Changes to a nanobody against an archaeal PRC-barrel protein

Target, a PRC-barrel domain-containing protein from a Candidatus Bathyarchaeota archaeon: MLEKHLGERISVILDPSYGFEGKLTAVTRDPPGIWLSDAKATVLRSTIAQPIPQVVSREERSEIFINLNSVQRIEILHK

Starting nanobody, numbered sequentially rather than by antibody convention: QVQLQESGGGLVQAGGSLRLSCVASGRFLINYAMVWFRQAPGKERKFVAAIYFDSISYAESVKGRFTISRDNAKNTVHLQMNSLKPEDTAVYYCHSRNFFRDLDYWGKGTQVTVSS

Predicted structure:
Amino acid sequence: MLEKHLGERISVILDPSYGFEGKLTAVTRDPPGIWLSDAKATVLRSTIAQPIPQVVSREERSEIFINLNSVQRIEILHK
Amino acid sequence: QVQLQESGGGLVQAGGSLRLSCVASGRFLINYAMVWFRQAPGKERKFVAAIYFDSISYAESVKGRFTISRDNAKNTVHLQMNSLKPEDTAVYYCHSRNFFRDLDYWGKGTQVTVSS
């Protein structure tokens, strides 16, 4: 499934406060995971008083490996 | 391109109920915060309710009377409005936001009028 989107940009949500957007460059099976290049990491913050989050940071990552067991949602970014 | 379409507005007597729906087209908004705003004539647009993953928030003026919910399979968010008051009269807007992609979308709004 994901292999059909090699070279495309994807959005990967690890949890409601943490995620990545980047170019899918590899899919692995042991461990099951993905490599992203030219990626941006986004960190959000929420509190009990304000459960809808605010962006704390967006940081560049040249390459990052993400274990698929840590992923809640993936979106293929089509233009 | 994402389009948001509100429905369910109308005229209702005070104490009545309405159920608003907002349907998204173009892509699934499962990762987006979905927010209801309202705007009375001559006033600023004001927050009503929001849902993001498992987190829900309400404006103090609607707590206990309004309930937000979402149906991810149908790409729809609902606002159940009970015990309506004349001060709830406004155009209600659906708003969606993806915090990871810094994208947001607005619907065109649906009129809610509550008569005394």
């Amino acid at each position: 499934m994901l292999e059909k989107h090699l070279g495309e940009r994807i959005s990967v949500i690890l949890d409601p406060s943490y995620g990545f957007e980047g170019k899918l460059t590899a899919v692995t099976r042991d461990p099951p995971g993905i490599w992203l290049s030219d990626a941006k990491a986004t960190v959000l913050r929420s509190t009990i008083a304000q459960p809808i989050p605010q962006v704390v940071s967006r940081e560049e990552r040249s390459e990052i490996f993400i274990n698929l067991n840590s992923v809640q949602r993936i979106e293929i970014l089509h233009k | 391109q994402v389009q948001l379409q509100e429905s369910g507005g109308g005229l209702v007597q005070a104490g009545g109920s309405l159920r608003l729906s907002c349907v998204a087209s173009g892509r699934f908004l499962i990762n987006y915060a979905m927010v209801w705003f309202r705007q009375a004539p001559g006033k600023e647009r004001k927050f009503v309710a929001a849902i993001y993953f498992d987190s829900i928030s309400y404006a103090e003026s609607v707590k206990g009377r309004f309930t937000i919910s979402r149906d991810n399979a149908k790409n729809t968010v609902h606002l159940q409005m009970n015990s309506l008051k004349p001060e709830d009269t406004a155009v209600y807007y659906c708003h969606s936001r993806n915090f990871f992609r810094d994208l947001d979308y607005w619907g065109k709004g649906t009129q809610v009028t509550v008569s005394s």

The site spans target strands and loops, with nonpolar Ile13, Pro16, Leu44 and Pro53 alongside charged Arg58, Arg73 and Glu75. All structures and outcomes here are computed, so real binding may differ. Each round changes the working design, the best nanobody up to that point.

Round 1. With I56L, binding is expected to stay about level with the working design. In CDR2, Ile56 only grazes the target's Pro51, and leucine makes no lasting contact, so little seems at stake. Ile56 stays.

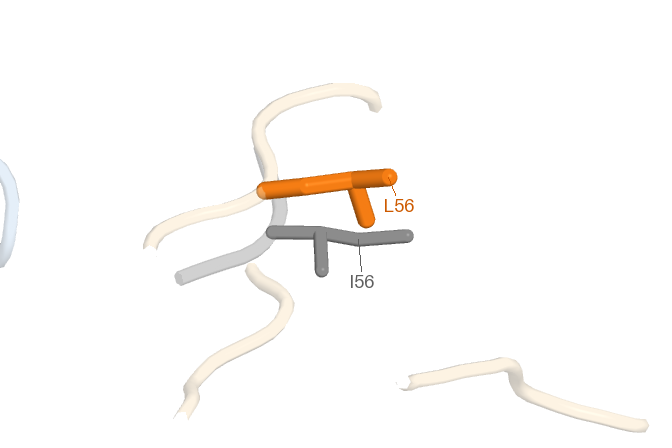
I56L, with no target residue near enough to draw; close-ups show old side chains gray, new ones orange and target residues blue. Throughout, dashed lines are the polar contacts of just the one model drawn; a bond that most other predictions lack is treated as absent in the text.

Round 2. As a result of Y52L, S57R and D102E, much predicted affinity is lost. In CDR2, Tyr52 hydrogen-bonds to the target's Pro16 backbone and lies against Pro16 and Pro53, while Ser57 meets Pro51. CDR3's Asp102 brushes the target's Arg58. The variant cannot be placed reliably; losing the tyrosine is one plausible cause. Nothing is kept.

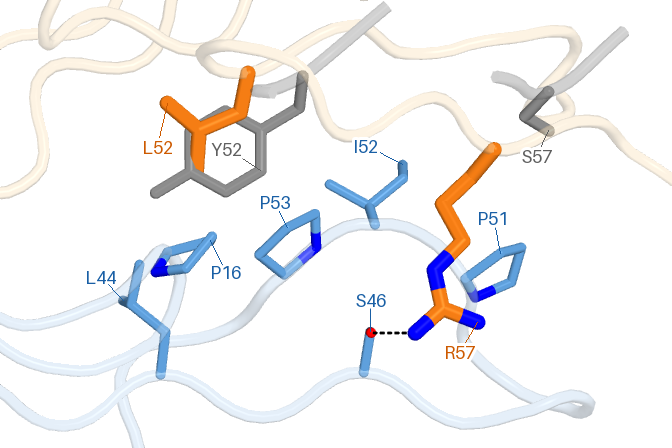
Y52L and S57R near target Pro16, Pro51 and Pro53.

Round 3. Modelled binding strength for N31D seems about the same as for the working design. CDR1's Asn31 touches the target's Ile13 and hydrogen-bonds to Arg73. Aspartate forms a salt bridge with Arg73 but sits near the negative Glu75, so attraction and repulsion may cancel. Asn31 stays.

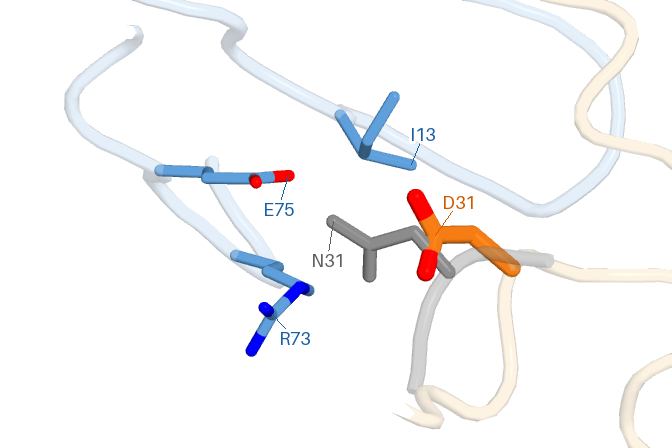
N31D with target Ile13, Arg73 and Glu75.

Round 4. Versus the working design, R101G is predicted to be the weaker binder. CDR3's Arg101 rests against the target's Leu77. Glycine removes that side chain and may loosen the loop, though the variant's placement is too uncertain to tell. It is dropped.

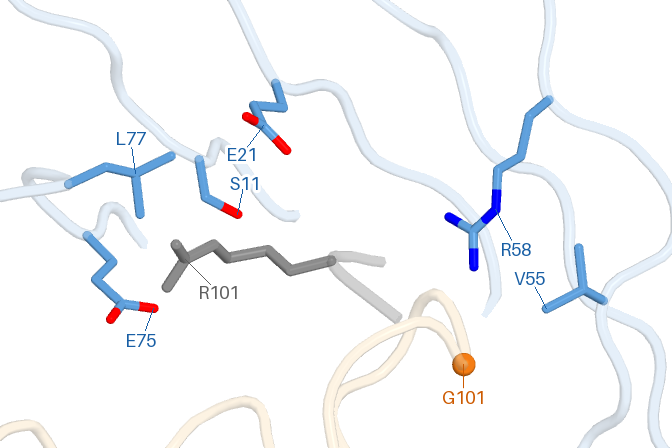
R101G laid onto the earlier design's pose, near target Glu21, Glu75 and Leu77.

Round 5. Once R27K, F99L and F100I are made, binding is expected to fall sharply. CDR1's Arg27 forms a salt bridge with the target's Glu75. In CDR3, Phe99 covers the target's Leu44, Ile52 and Pro53, and Phe100 spreads over Ile13, Ser17 to Gly19, Thr42 and Leu44. No dependable pose emerges, but smaller aliphatic side chains may underfill this surface. All are discarded.

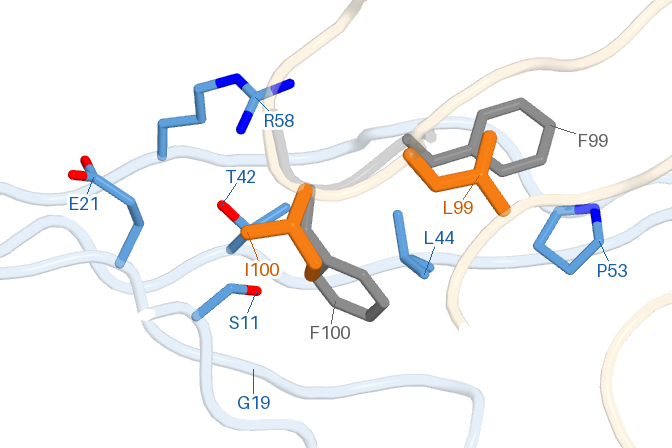
F99L and F100I near target Gly19, Leu44 and Pro53.

Round 6. N31D, Y52V and D102W together bring a large loss of predicted affinity and are rejected. The new contacts cannot be read reliably. Since N31D alone is neutral, suspicion falls on removing Tyr52's ring and hydroxyl from the target's prolines, or on placing bulky tryptophan near its Arg58.

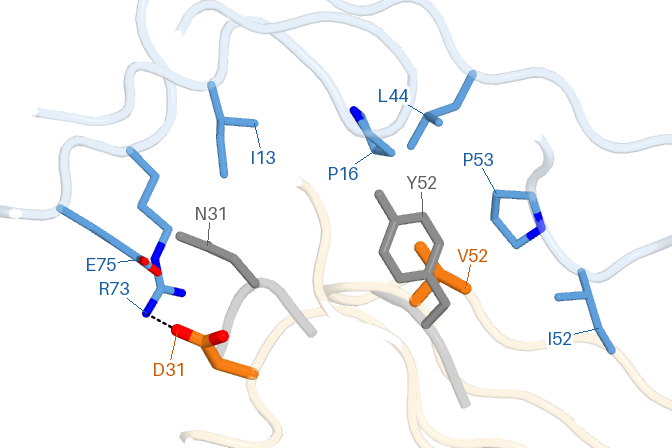
N31D and Y52V near target Pro16, Pro53 and Arg73.

Round 7. Modelled binding for R27F, S57G and F99W seems far weaker than for the working design. The changes remove the charge facing the target's Glu75, strip the side chain beside Pro51 and enlarge the ring over Leu44. With the docking uncertain, none can be singled out, and none is kept.

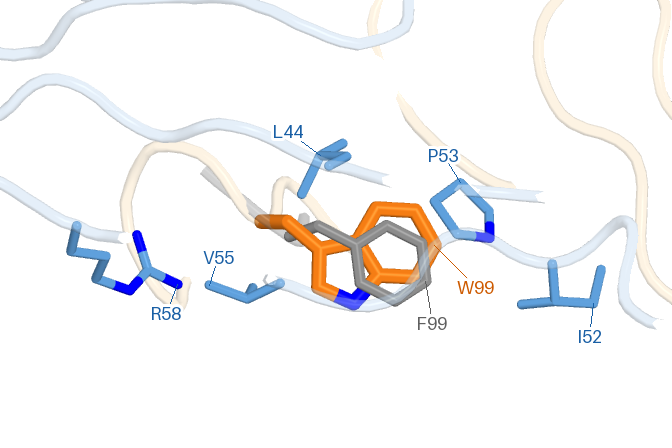
F99W near target Leu44, Ile52 and Pro53.

Round 8. Against the working design, R101Q is predicted to be the stronger binder. Glutamine trades arginine's contact with the target's Leu77 for a hydrogen bond to Glu75, and the binder's Phe99 gains contact with the target's Val55. A shorter, uncharged side chain may let CDR3 settle better. R101Q is carried forward.

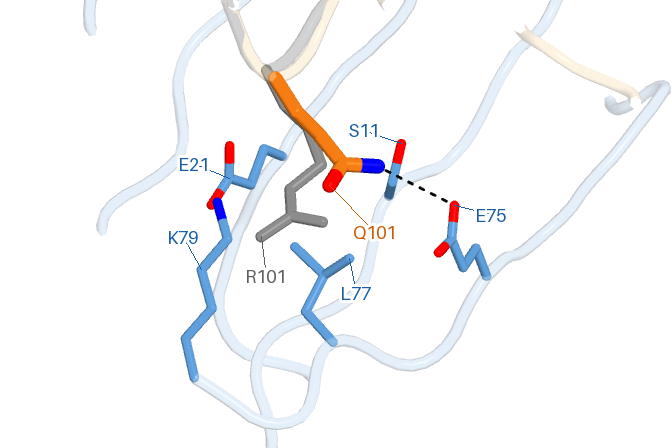
R101Q with target Ser11, Glu21, Glu75 and Leu77.

Round 9. With I30T, N31Y and F53W, binding is expected to increase. In CDR1, Thr30 gives up Ile30's contact and backbone hydrogen bond with the target's Arg73, while Tyr31 lies against Ile13 and Arg73 and hydrogen-bonds to Glu75. In CDR2, Trp53 still meets the target's Ile13 and Pro16 but exchanges Arg73 for Gln72. The larger rings may cover this strand face better, though their shares are unresolved. All three are kept.

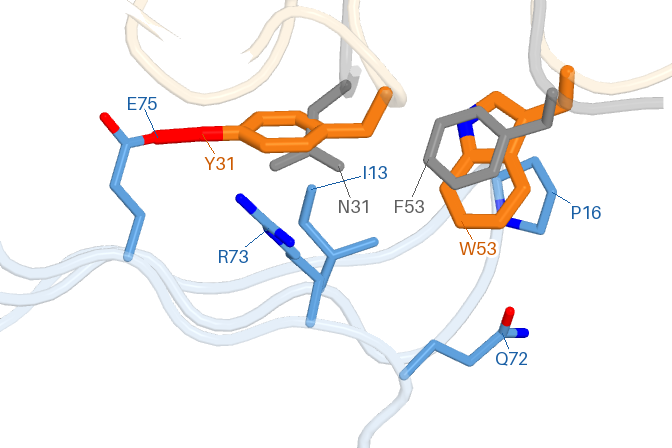
N31Y and F53W with target Ile13, Pro16, Gln72, Arg73 and Glu75.

Round 10. As a result of Q101L, predicted affinity is neither clearly gained nor lost. Leucine swaps glutamine's hydrogen bond to the target's Glu75 and contact with Ser11 for packing against Glu21 and Leu77. The binder's Tyr31 also lets go of Ile13 and Glu75, and its Tyr52 of Leu44. The new packing may offset these losses, suggesting the hydrogen bond is dispensable. Gln101 stays.

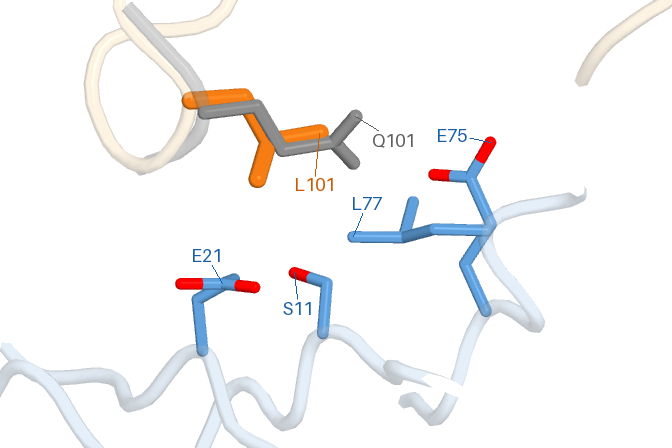
Q101L with target Ser11, Glu21, Glu75 and Leu77.

Round 11. Modelled binding strength for R27P, Y52F and F99M seems much lower than for the working design. Proline cannot form a salt bridge with the target's Glu75, phenylalanine lacks the hydroxyl to bond with Pro16's backbone, and methionine offers Leu44 and Pro53 no ring. Any could matter, as the pose is unresolved. The set is dropped.

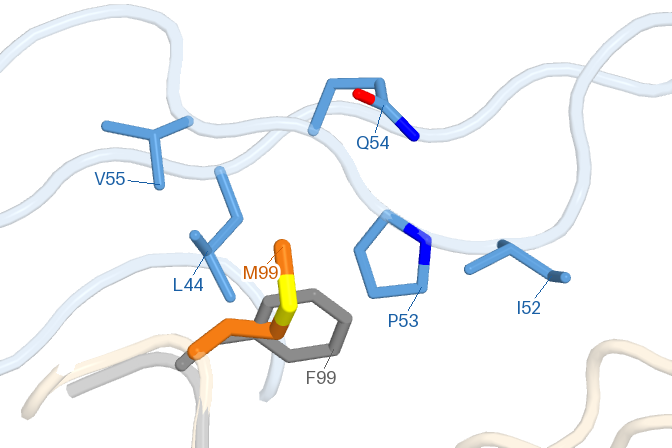
F99M near target Leu44, Pro53 and Val55.

Round 12. Versus the working design, R97K is predicted to bind about equally well. CDR3's Arg97 sits near the target's like-charged Arg58, whereas lysine has no persistent contact. Either that repulsion costs little or lysine, also positive, does little to relieve it. Arg97 stays.

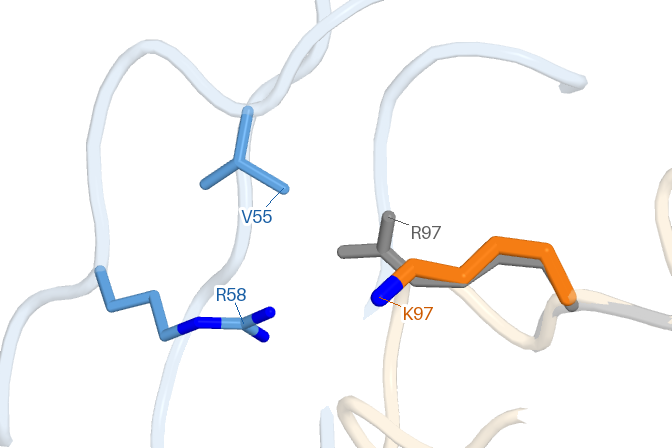
R97K near target Val55 and Arg58.

Round 13. Once S57A, F99Y and F100W are made, binding is expected to increase. Ala57 keeps the contact with the target's Pro51. Tyr99 still covers Leu44 and Pro53 and adds a hydrogen bond to Pro53's backbone, while Trp100 occupies most of Phe100's patch. The binder's Tyr32 replaces Tyr31 and Gln101 as partner to the target's Glu75, and its Trp53 shifts from Ile13 to Asp15. Keeping both CDR3 rings while adding a hydroxyl may explain the gain, but no change is isolated. All are carried forward.

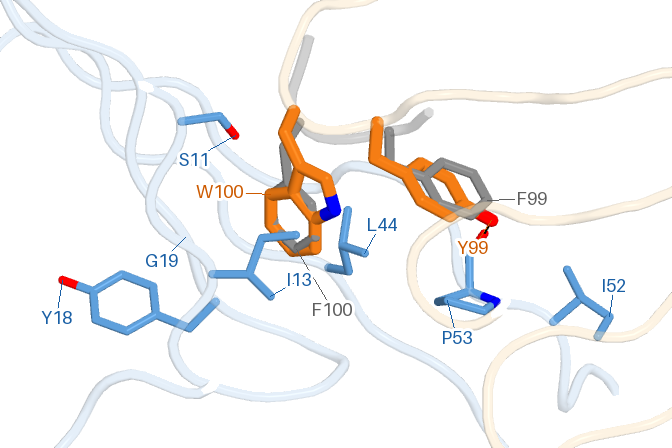
F99Y and F100W with target Ile13, Tyr18, Gly19, Leu44 and Pro53.

Round 14. L29I leaves predicted affinity essentially unchanged. Neither side chain at this CDR1 position stays in touch with the target, which probably explains the indifference. Leu29 stays.

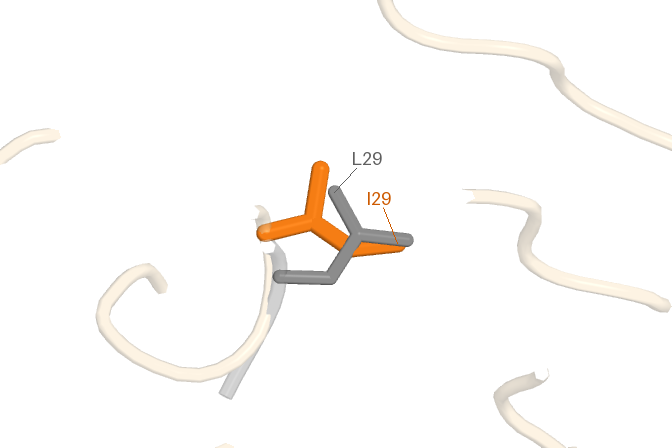
L29I, with no target residue near enough to draw.

Round 15. Modelled binding for I51L, Y52V and S55R in CDR2 seems far weaker than for the working design. Leu51 loses a faint contact with the target's Ile52. Val52 retains Pro53 but loses Leu44 and Pro16, hydrogen bond included, and Arg55 leaves Pro51 to bond with Ser46. The binder's Phe47 gains the target's Ile52, but Trp53 loses Asp15 and Gln72. Losing Tyr52 is the likeliest cause, though never tested alone. Nothing is kept.

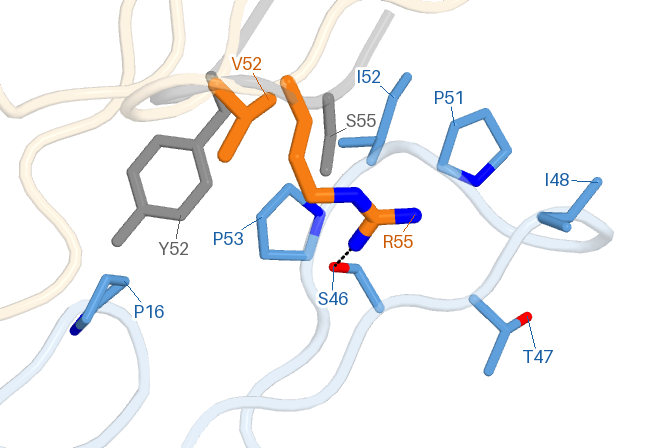
Y52V and S55R with target Pro16, Ser46, Pro51 and Pro53.

Round 16. Against the working design, L103E is predicted to be the stronger binder. CDR3's Leu103 has no regular partner, whereas glutamate forms a salt bridge with the target's C-terminal Lys79. The binder's Gln101 also gains hydrogen bonds to the target's Ser11 and Glu21. The charge pair probably steadies this edge of the interface. L103E is kept.

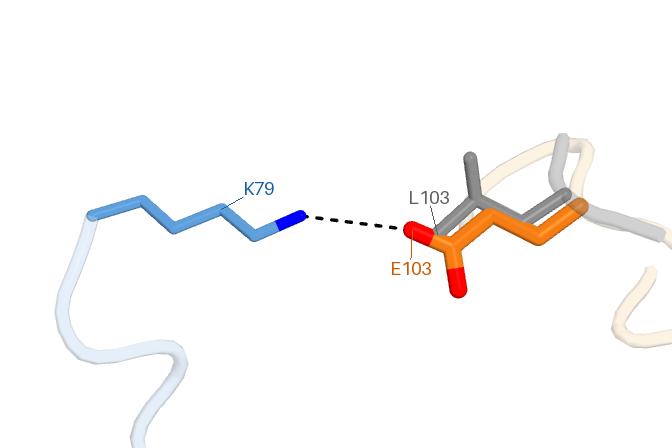
L103E with target Lys79.

The best design overall carries I30T, N31Y, F53W, S57A, F99Y, F100W, R101Q and L103E. It has a confidently modelled interface and is predicted to bind far better than the start.

Final nanobody: QVQLQESGGGLVQAGGSLRLSCVASGRFLTYYAMVWFRQAPGKERKFVAAIYWDSIAYAESVKGRFTISRDNAKNTVHLQMNSLKPEDTAVYYCHSRNYWQDEDYWGKGTQVTVSS

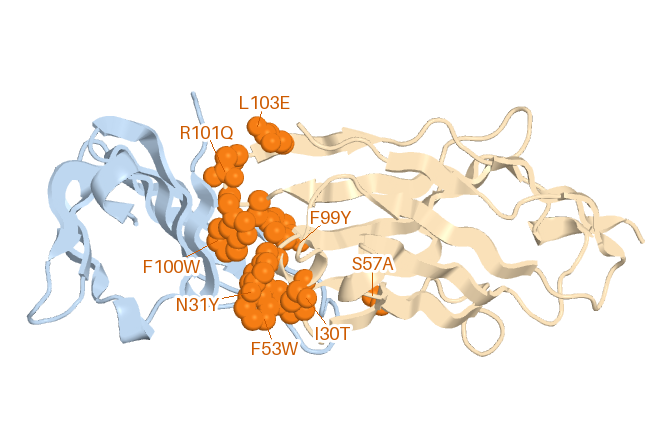
The final complex, target pale blue and binder pale orange, with side chains that differ from the start as orange spheres.

The predictions favor an aromatic core: binder Tyr99 and Trp100 over the target's Ile13, Gly19, Leu44 and Pro53, and Tyr52 bonded to the Pro16 backbone. Beside it, they favor binder Tyr31 against the target's Ile13 and Arg73, Trp53 by Pro16 and Gln72, and small residues at 55 and 57 facing Pro51. These preferences come from combined changes. Single changes support a medium-sized, uncharged side chain at binder position 101 and glutamate at 103, opposite the target's Lys79. The binder's Tyr32 and Asp102 complete the rim, pairing with the target's Glu75 and Arg58.

The predictions argue against glycine at 101 and, less directly, against replacing Tyr52 or putting aliphatic residues at 99 and 100. Sets that alter Arg27 also fare poorly, but each changes Phe99 too. Conservative swaps at 29, 56 and 97 offer no expected gain.